# Shaping a minibinder against PyrR

The surface that this binder covers on the bifunctional protein PyrR from Entomospira is made of a short β-strand, nearby loops and parts of helices. It mixes nonpolar side chains with acidic and basic ones.

The target sequence is: MKIVLDAAEVETIVERMAIDLYLHVPSIENLVLIGIQSRGDKLAERLRILLESKMERDGIQAKLPLGTLNVNFYRDDLVKNYDSPNVRAIDINFDINNKHVILVDDVFYTGRTVRAALDAIFAEGRPSKISMLTLVKRPGRELPVLPEFIGLDVSAADNEYIKVKLKEVEGEDLVSIHPR

The binder starts as this 63-residue miniprotein: DDIEIRVYRLRFRNGPALQVSAYRRNPDGEPPALVNSVFIIDPEDVEREAERLLRRYEERRRR

The predicted pose of the binder on its target:
Amino acid sequence: MKIVLDAAEVETIVERMAIDLYLHVPSIENLVLIGIQSRGDKLAERLRILLESKMERDGIQAKLPLGTLNVNFYRDDLVKNYDSPNVRAIDINFDINNKHVILVDDVFYTGRTVRAALDAIFAEGRPSKISMLTLVKRPGRELPVLPEFIGLDVSAADNEYIKVKLKEVEGEDLVSIHPR
Amino acid sequence: DDIEIRVYRLRFRNGPALQVSAYRRNPDGEPPALVNSVFIIDPEDVEREAERLLRRYEERRRR
């Protein structure tokens, strides 16, 4: 195990990404957040709190909607090797038509999770724009998509995986590299 | 530092969308490197989004 980000570094990066979002989204009042469970939704909530604080200071009286998606990889060796992500649950209880969606995840790897999430989002409505945000990006992209907002680019070998721990889920903030 | 903007038309169940992506050109023989992308539905937004992606790239590079 190799530690990439400790808790203070995670907090700093999340705060930086909130600043980047606030500076680079032209209509913050039209922004909605959709987090990919189980850590992208927690990150999205942290970002929502930070963004709403900035909006309040600037006299903007709005709450940012937040929804969630559950995306799973199927790897069932008993039935078939199934490697494509699929959306299992959607919790979006607001209108996304003509909104700017920020799609939030903890680790960007192949892009397959993003593709599955796009299919689910466009089944729910017609947002005017979708931007992607990730805490960590690792090598191994397979699709021609890339998040606009990246917390940290991490070098990881093909035989390594990135583990993200968040206080809301694991009781601590930590990003680490592990051998497979 | 040559940036090429590519626009892809994607099909989804409830209608089409556009992917606006920025690519950095590489030395001869190497494929371009994807730098940034965003998804939109209105073709009239393509030029604005392309310009924004270029600005984002320039900001990150100057760091």

Every structure and binding outcome described here is a computer prediction, and none has been measured. Each mutant carries one or more replacements in the binder and is compared with the current lead, the best design so far. The first lead is the starting design, which has no reliably predicted position on the target.

## 1. Glu30Ser

Glu30Ser is predicted to diminish binding. The replacement removes a negative charge from a binder loop and leaves a small hydroxyl side chain. Neither version can be placed on the target with confidence, so contacts cannot explain the result. The starting design remains the current lead.

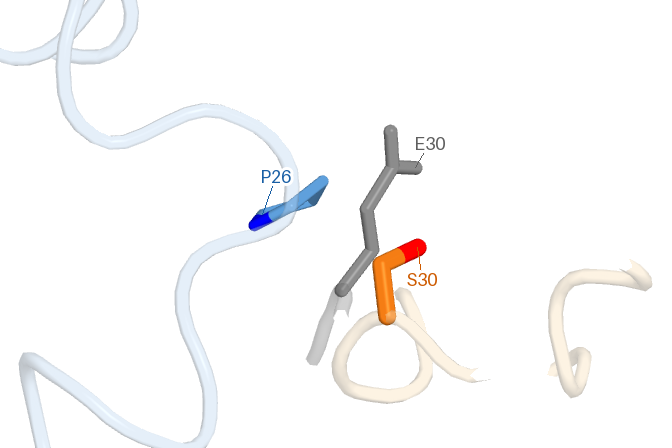
Glu30Ser with target Pro26, the old binder laid onto the new pose; the old side chain is gray, the new one orange and the target's residues blue. Each close-up shows one of several predicted models, with close polar atoms joined by dashes; the discussion ignores those that don't recur across predictions.

## 2. Asn14Ser + Ser37Tyr

The predicted effect of Asn14Ser + Ser37Tyr is negative, and the pair is dropped. A binder loop residue becomes shorter, while a small side chain on the third strand becomes a bulky aromatic one. The binding mode is still uncertain, and the two effects cannot be separated.

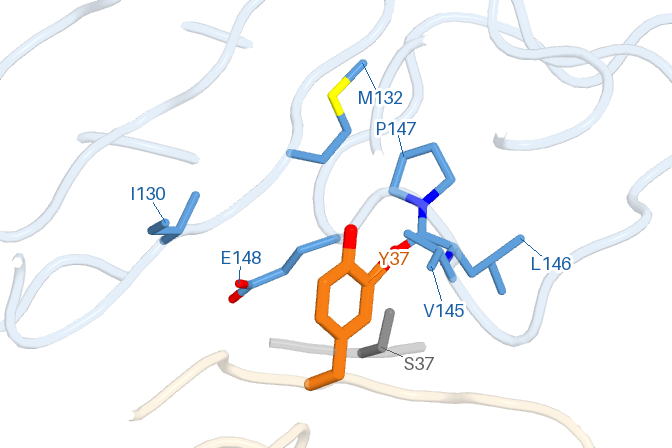
Ser37Tyr with target Ile130, Met132 and Val145 through Glu148.

## 3. Arg11Tyr + Ala17Pro + Ile41Met + Arg56His

With Arg11Tyr + Ala17Pro + Ile41Met + Arg56His, predicted affinity is lower. The binder loses arginines from its first strand and its helix, and gains a flexible methionine in a loop. Proline, which has no backbone NH to donate, may also disturb the second strand. Without a dependable complex this is conjecture, and none of the four is kept.

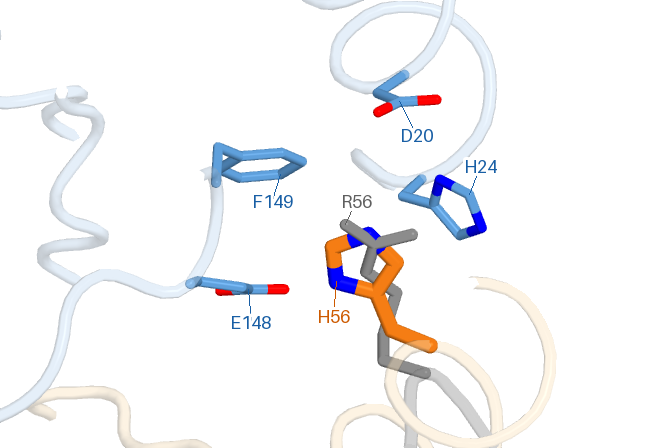
Arg56His with target Asp20, His24, Glu148 and Phe149.

## 4. Ile40Lys

Ile40Lys is predicted to be deleterious and is set aside. On the binder's third strand, a nonpolar β-branched residue, a type that favors strands, gives way to a flexible charged one. That might weaken the strand, but neither design docks clearly enough to show a cause.

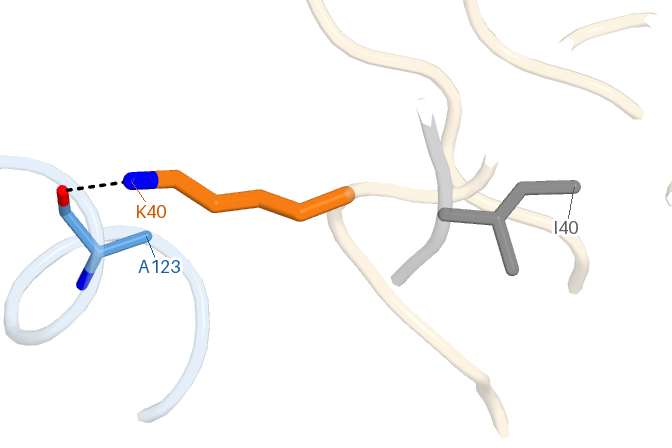
Ile40Lys with target Ala123, the old binder laid onto the new pose.

## 5. Asn14Asp + Phe39Met + Glu49Asp + Arg56Ile

The modelled interface deteriorates with Asn14Asp + Phe39Met + Glu49Asp + Arg56Ile. The binder gains a negative charge in a loop and loses an aromatic ring from its third strand. In its helix, an acid is shortened and a positive charge is removed. Placement remains unresolved, so no contact accounts for the decline, and the current lead stands.

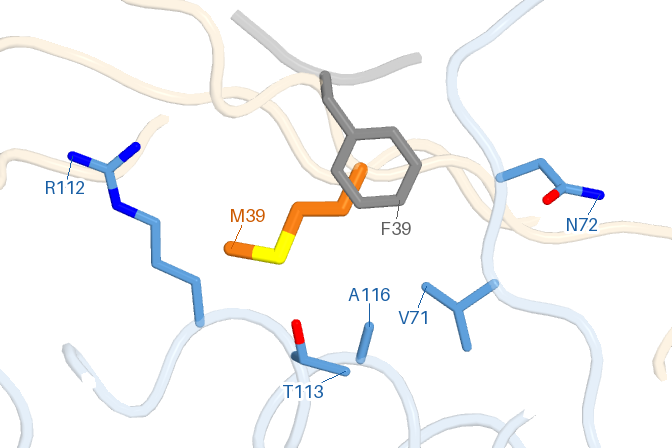
Phe39Met with target Val71, Asn72, Arg112, Thr113 and Ala116, the old binder laid onto the new pose.

## 6. Phe12Met + Arg56Ala

Phe12Met + Arg56Ala is predicted to diminish binding. Both replacements take bulk from the binder, a ring from a loop and a long basic side chain from the helix. Again there are no trustworthy contacts to compare, and the starting design is retained.

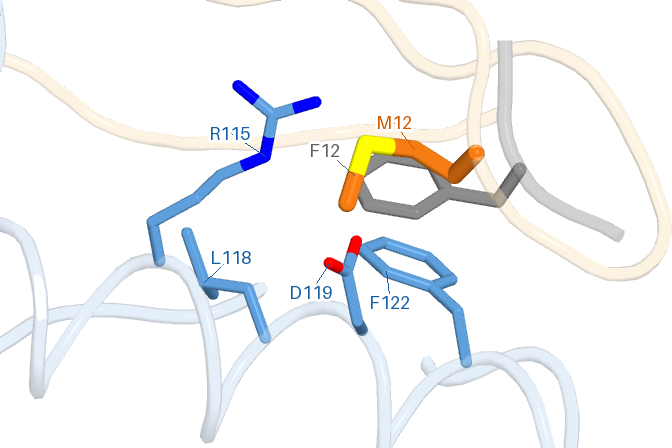
Phe12Met with target Arg115, Leu118, Asp119 and Phe122.

## 7. Ser37Thr

Ser37Thr is predicted to boost binding greatly, and this mutant becomes the current lead. The binder now takes up a well-defined position. Its Thr37, on the third strand, rests against target Met132, Val145 and Leu146. It pairs backbone to backbone with Leu146 and makes a further hydrogen bond to that residue's main chain.

Threonine keeps the hydroxyl of serine and adds a methyl group. A plausible reading is that the methyl suits this nonpolar patch, while β-branching steadies the extended backbone needed for pairing. Bulk alone may not be enough, since tyrosine here brought no gain in mutant 2, although it came with another replacement.

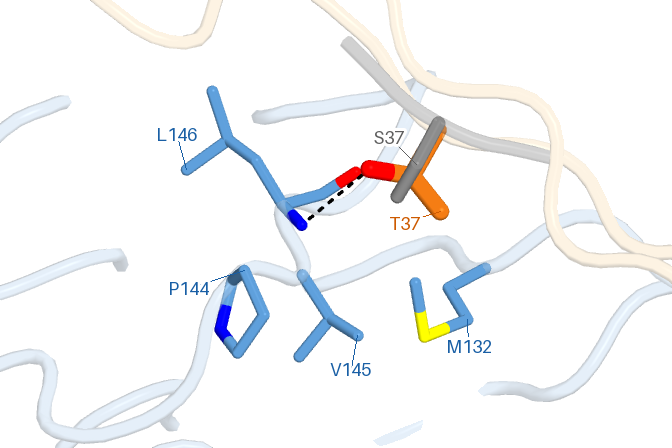
Ser37Thr with target Met132, Pro144, Val145 and Leu146.

## 8. Tyr23Phe

Tyr23Phe is predicted to be neutral and is not carried forward. With or without its hydroxyl, this ring on the binder's second strand only grazes target Pro144, which probably explains the indifference. Binder Ser21 gains a hydrogen bond to the Pro144 backbone, with no evident net benefit.

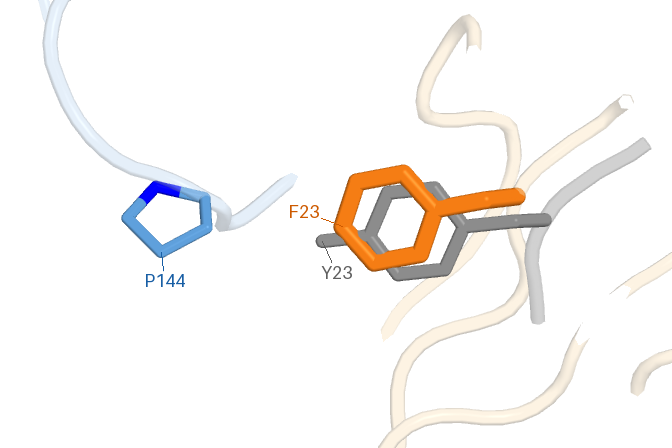
Tyr23Phe with target Pro144.

## 9. Arg11Asp + Leu34Val

Predicted affinity is higher with Arg11Asp + Leu34Val, and both replacements enter the current lead. Neither position changes partners. Binder residue 11, on the first strand, still hydrogen-bonds through its backbone to target Arg115. Residue 34, on the third strand, still lies against target Arg141, Pro144, Val145 and Leu146.

New hydrogen bonds appear elsewhere, from the backbone of binder Asn14 to target Arg126, and from binder Ser21 and Arg52 to the backbones of target Pro144 and His24, respectively. An acid may suit the neighborhood of target Arg115 better than another arginine does, but neither replacement is tested alone.

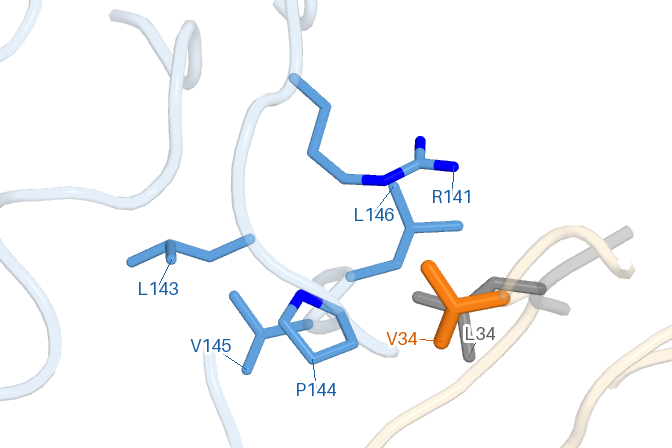
Leu34Val with target Arg141 and Leu143 through Leu146.

## 10. Phe39Ala

The modelled interface deteriorates sharply with Phe39Ala, so phenylalanine stays. From the binder's third strand, Phe39 nestles among target Val114, Leu118, Ile130 and Met132 and pairs with the backbone of Ile130. Alanine keeps the backbone bond but loses all of that packing.

Binder Asp11 and Asn14 also lose their hydrogen bonds to target Arg115 and Arg126. New contacts from binder Tyr8 and Gln19 to target Pro144 and Val145 do not compensate. Strand pairing apparently needs the support of a large side chain filling this hydrophobic site.

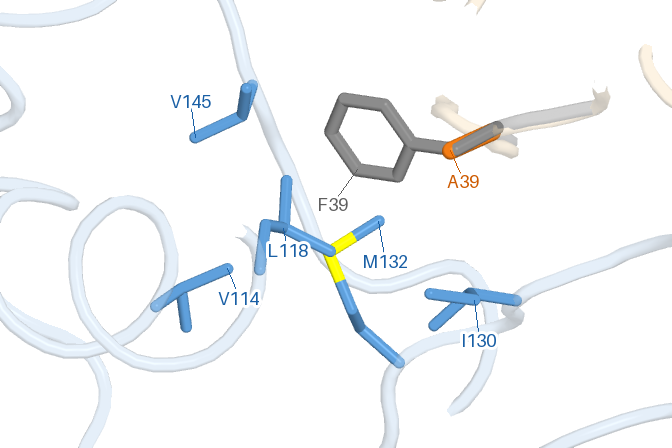
Phe39Ala with target Val114, Leu118, Ile130, Met132 and Val145.

## 11. Asn36Glu

The predicted effect of Asn36Glu is strongly negative, and the current lead is unchanged. Neutral Asn36, on the binder's third strand, lies against target Glu148. Glutamate keeps the contact but brings two negative charges together. Repulsion is the likely cause, and it may unsettle a wider area, because the hydrogen bonds that binder Asn14, Ser21 and Arg52 gained in mutant 9 disappear.

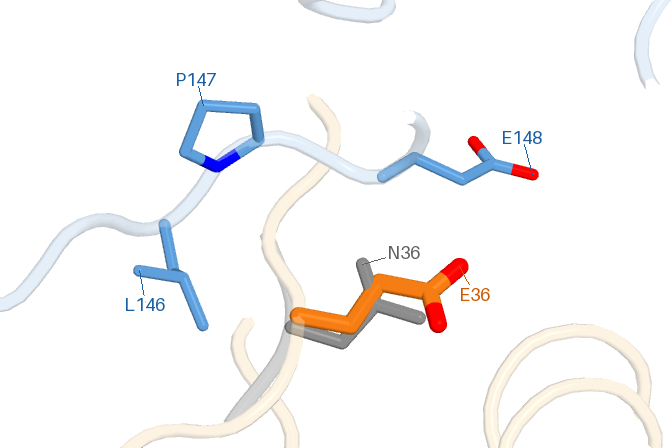
Asn36Glu with target Leu146, Pro147 and Glu148.

## 12. Arg52Lys

Arg52Lys lowers predicted affinity and is not kept. From the binder's helix, Arg52 forms a salt bridge with target Glu148 and a hydrogen bond to the backbone of target His24, while sitting near the positive target Lys129. Lysine loses both favorable interactions and keeps the like-charge neighbor. The longer reach and multiple hydrogen-bond donors of arginine seem to matter here, beyond its charge.

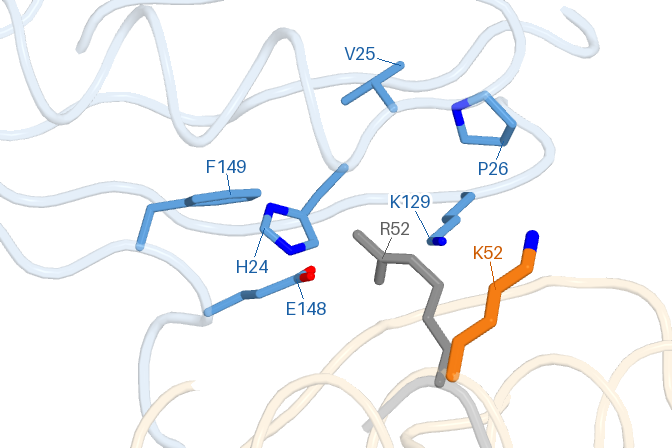
Arg52Lys with target His24, Lys129, Glu148 and nearby residues.

## 13. Phe39Val + Ile41Leu

Phe39Val + Ile41Leu is predicted to be highly deleterious and is discarded. In the current lead, Phe39 fills its hydrophobic site, while Ile41, in the following loop, touches target Phe122, Arg126 and Ser128 and pairs with the Ser128 backbone. The mutant no longer has a reliable placement. Loss of the ring is a reasonable suspect given Phe39Ala, but the leucine may contribute too.

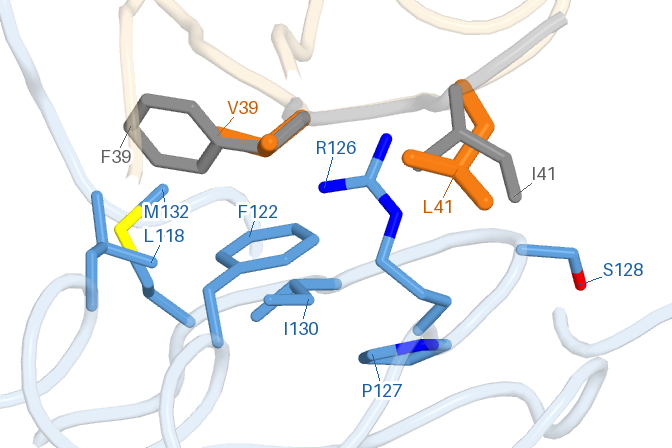
Phe39Val + Ile41Leu with target Leu118, Phe122, Arg126 through Ser128, Ile130 and Met132.

## 14. Asn14Val + Gln19Lys + Ala33Ser + Val35Ser

Predicted affinity is much lower for Asn14Val + Gln19Lys + Ala33Ser + Val35Ser, and none of the four is adopted. In the current lead, loop residue Asn14 hydrogen-bonds to target Arg126 and to the backbones of target Phe122 and Gly125. Binder Gln19, on the second strand, bonds to the backbone of target Pro144. On the third strand, Ala33 has no stable target partner and Val35 only brushes target Leu146.

The mutant's binding mode is undefined. A valine side chain cannot reproduce the hydrogen bonds of asparagine, which offers one explanation, though the other replacements cannot be excluded.

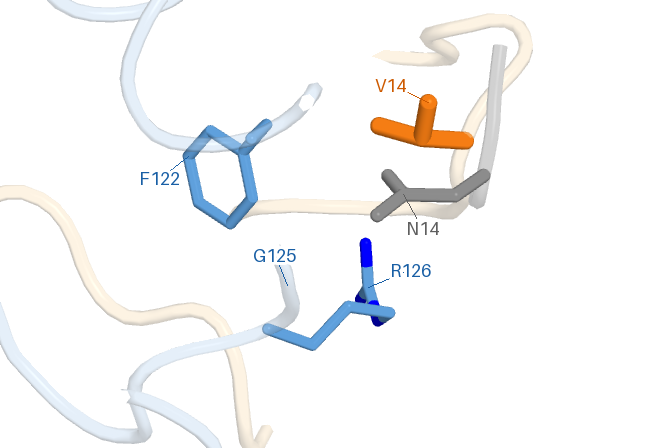
Asn14Val with target Phe122, Gly125 and Arg126, the mutant laid onto the earlier design's pose.

## 15. Asn36Ser

The modelled interface improves with Asn36Ser, which joins the current lead. Where asparagine pressed against target Glu148, serine makes only light contact with it and with target Leu146. Binder Arg52 loses its bond to the target His24 backbone, and binder Arg56 stops packing against Glu148.

These losses do not explain a gain. Taken with Asn36Glu, the result suggests that a small, uncharged side chain is the easiest to accommodate beside this target acid.

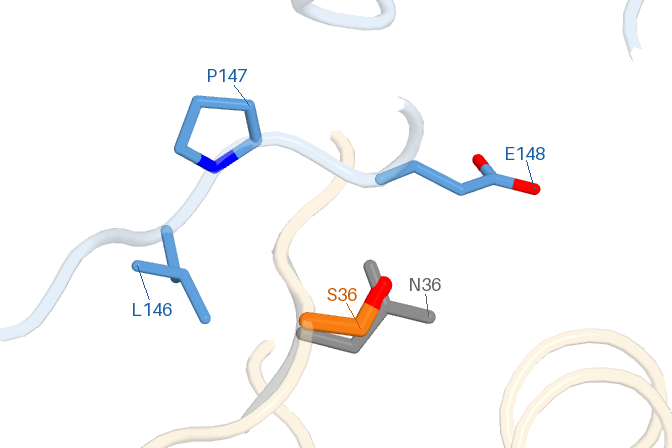
Asn36Ser with target Leu146, Pro147 and Glu148.

## 16. Ser21Asn + Ala33Thr + Val34Leu + Ile41Thr

Ser21Asn + Ala33Thr + Val34Leu + Ile41Thr is predicted to be beneficial, and all four pass into the current lead. Binder Asn21 keeps the bond that serine made to the target Pro144 backbone, and Thr33 still has no lasting target contact. Binder position 34 returns to its original leucine, with the same partners as valine.

Binder Thr41 gives up packing against target Ser128 but preserves the backbone pairing with it, along with contact to target Phe122 and Arg126. It also adds a hydrogen bond to the backbone of target Pro127, which an isoleucine side chain cannot make. Elsewhere, binder Ser36 settles against target Glu148. The new bond may help, but the credit belongs to the group.

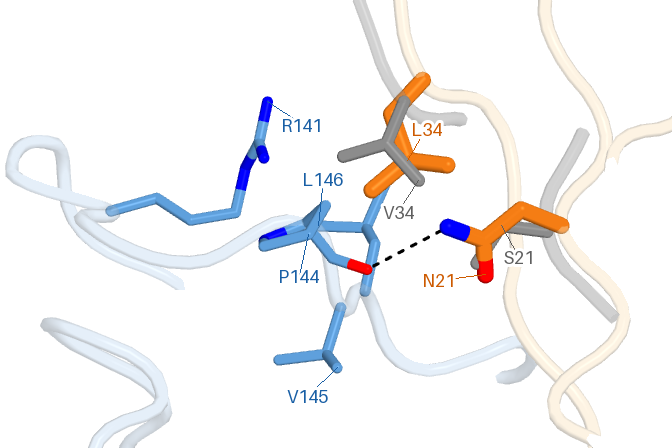
Val34Leu + Ser21Asn with target Arg141, Pro144, Val145 and Leu146.

## 17. Glu49Phe + Glu59Asp

Glu49Phe + Glu59Asp is predicted to diminish binding severely and is rejected. Both positions lie in the binder's helix. Glu49 forms a salt bridge with target Lys129, whereas phenylalanine merely skims target Lys129 and Glu148. Binder Glu59 hydrogen-bonds to target His24, whereas the shorter aspartate finds no steady partner.

The salt bridges from binder Arg52 to target Glu148 and from binder Arg56 to target Asp20 also vanish, as does the packing of binder Ile40 against Lys129. The helix seems to depend on a connected polar network, though each replacement's share of the damage is unknown.

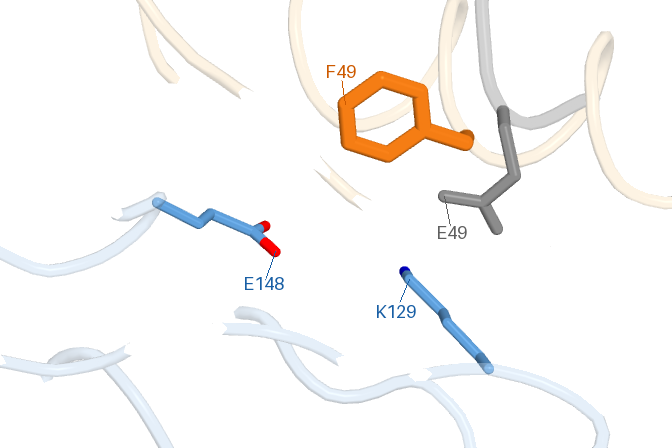
Glu49Phe with target Lys129 and Glu148.

## 18. Phe12Glu

Phe12Glu has a large negative predicted effect, and the current lead stands. Binder Phe12 reaches from a loop to lie against Arg115, Leu118, Asp119 and Phe122 on a target helix. With glutamate, the binder can no longer be positioned with confidence. A carboxylate probably fits poorly against the target's nonpolar Leu118 and Phe122, and Asp119 may repel it.

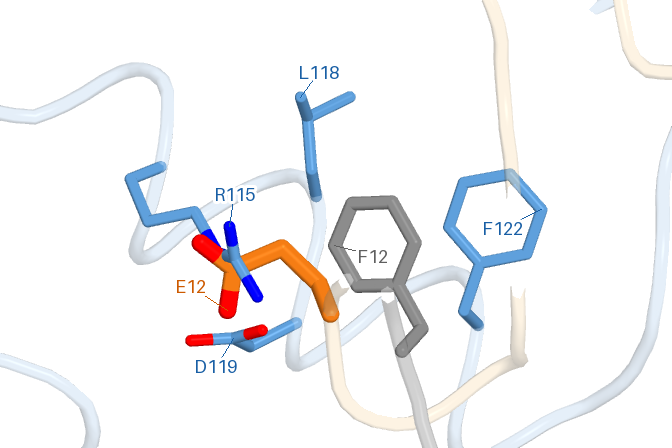
Phe12Glu with target Arg115, Leu118, Asp119 and Phe122, the mutant laid onto the earlier design's pose.

## What this target wants from a binder

The best design overall is mutant 16, with a confidently modelled interface and much higher predicted affinity than the start. It carries Arg11Asp + Ser21Asn + Ala33Thr + Asn36Ser + Ser37Thr + Ile41Thr.

Its sequence is: DDIEIRVYRLDFRNGPALQVNAYRRNPDGEPPTLVSTVFITDPEDVEREAERLLRRYEERRRR

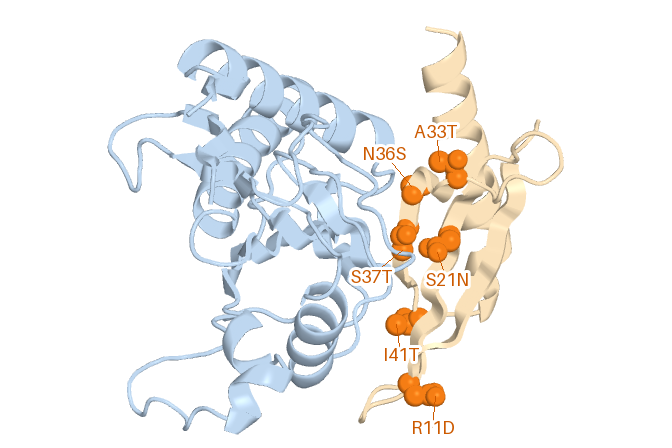
The whole final complex, with the target pale blue, the binder pale orange and the side chains that differ from the start as orange spheres.

The predictions favor an interface built on the binder's third strand and the loop after it, where positions 37, 39 and 41 pair with the backbones of target Leu146, Ile130 and Ser128. Single replacements support threonine at 37, a large nonpolar ring at 39, small neutral serine at 36, and phenylalanine at 12 against the target helix. Binder Asp11, Asn14 and Thr41 also appear to suit their sites, but they were varied only in combinations.

Along the binder's helix, the predictions favor long charged side chains: Glu49 for target Lys129, Arg52 for target Glu148, Arg56 for target Asp20 and Glu148, and Glu59 for target His24. Of these, only Arg52 was tested alone.

They disfavor shrinking binder Phe39, placing glutamate at position 12 or 36, and disrupting the hydrogen bonds and salt bridges of Asn14 and the helix, where even lysine in place of Arg52 is predicted to weaken binding.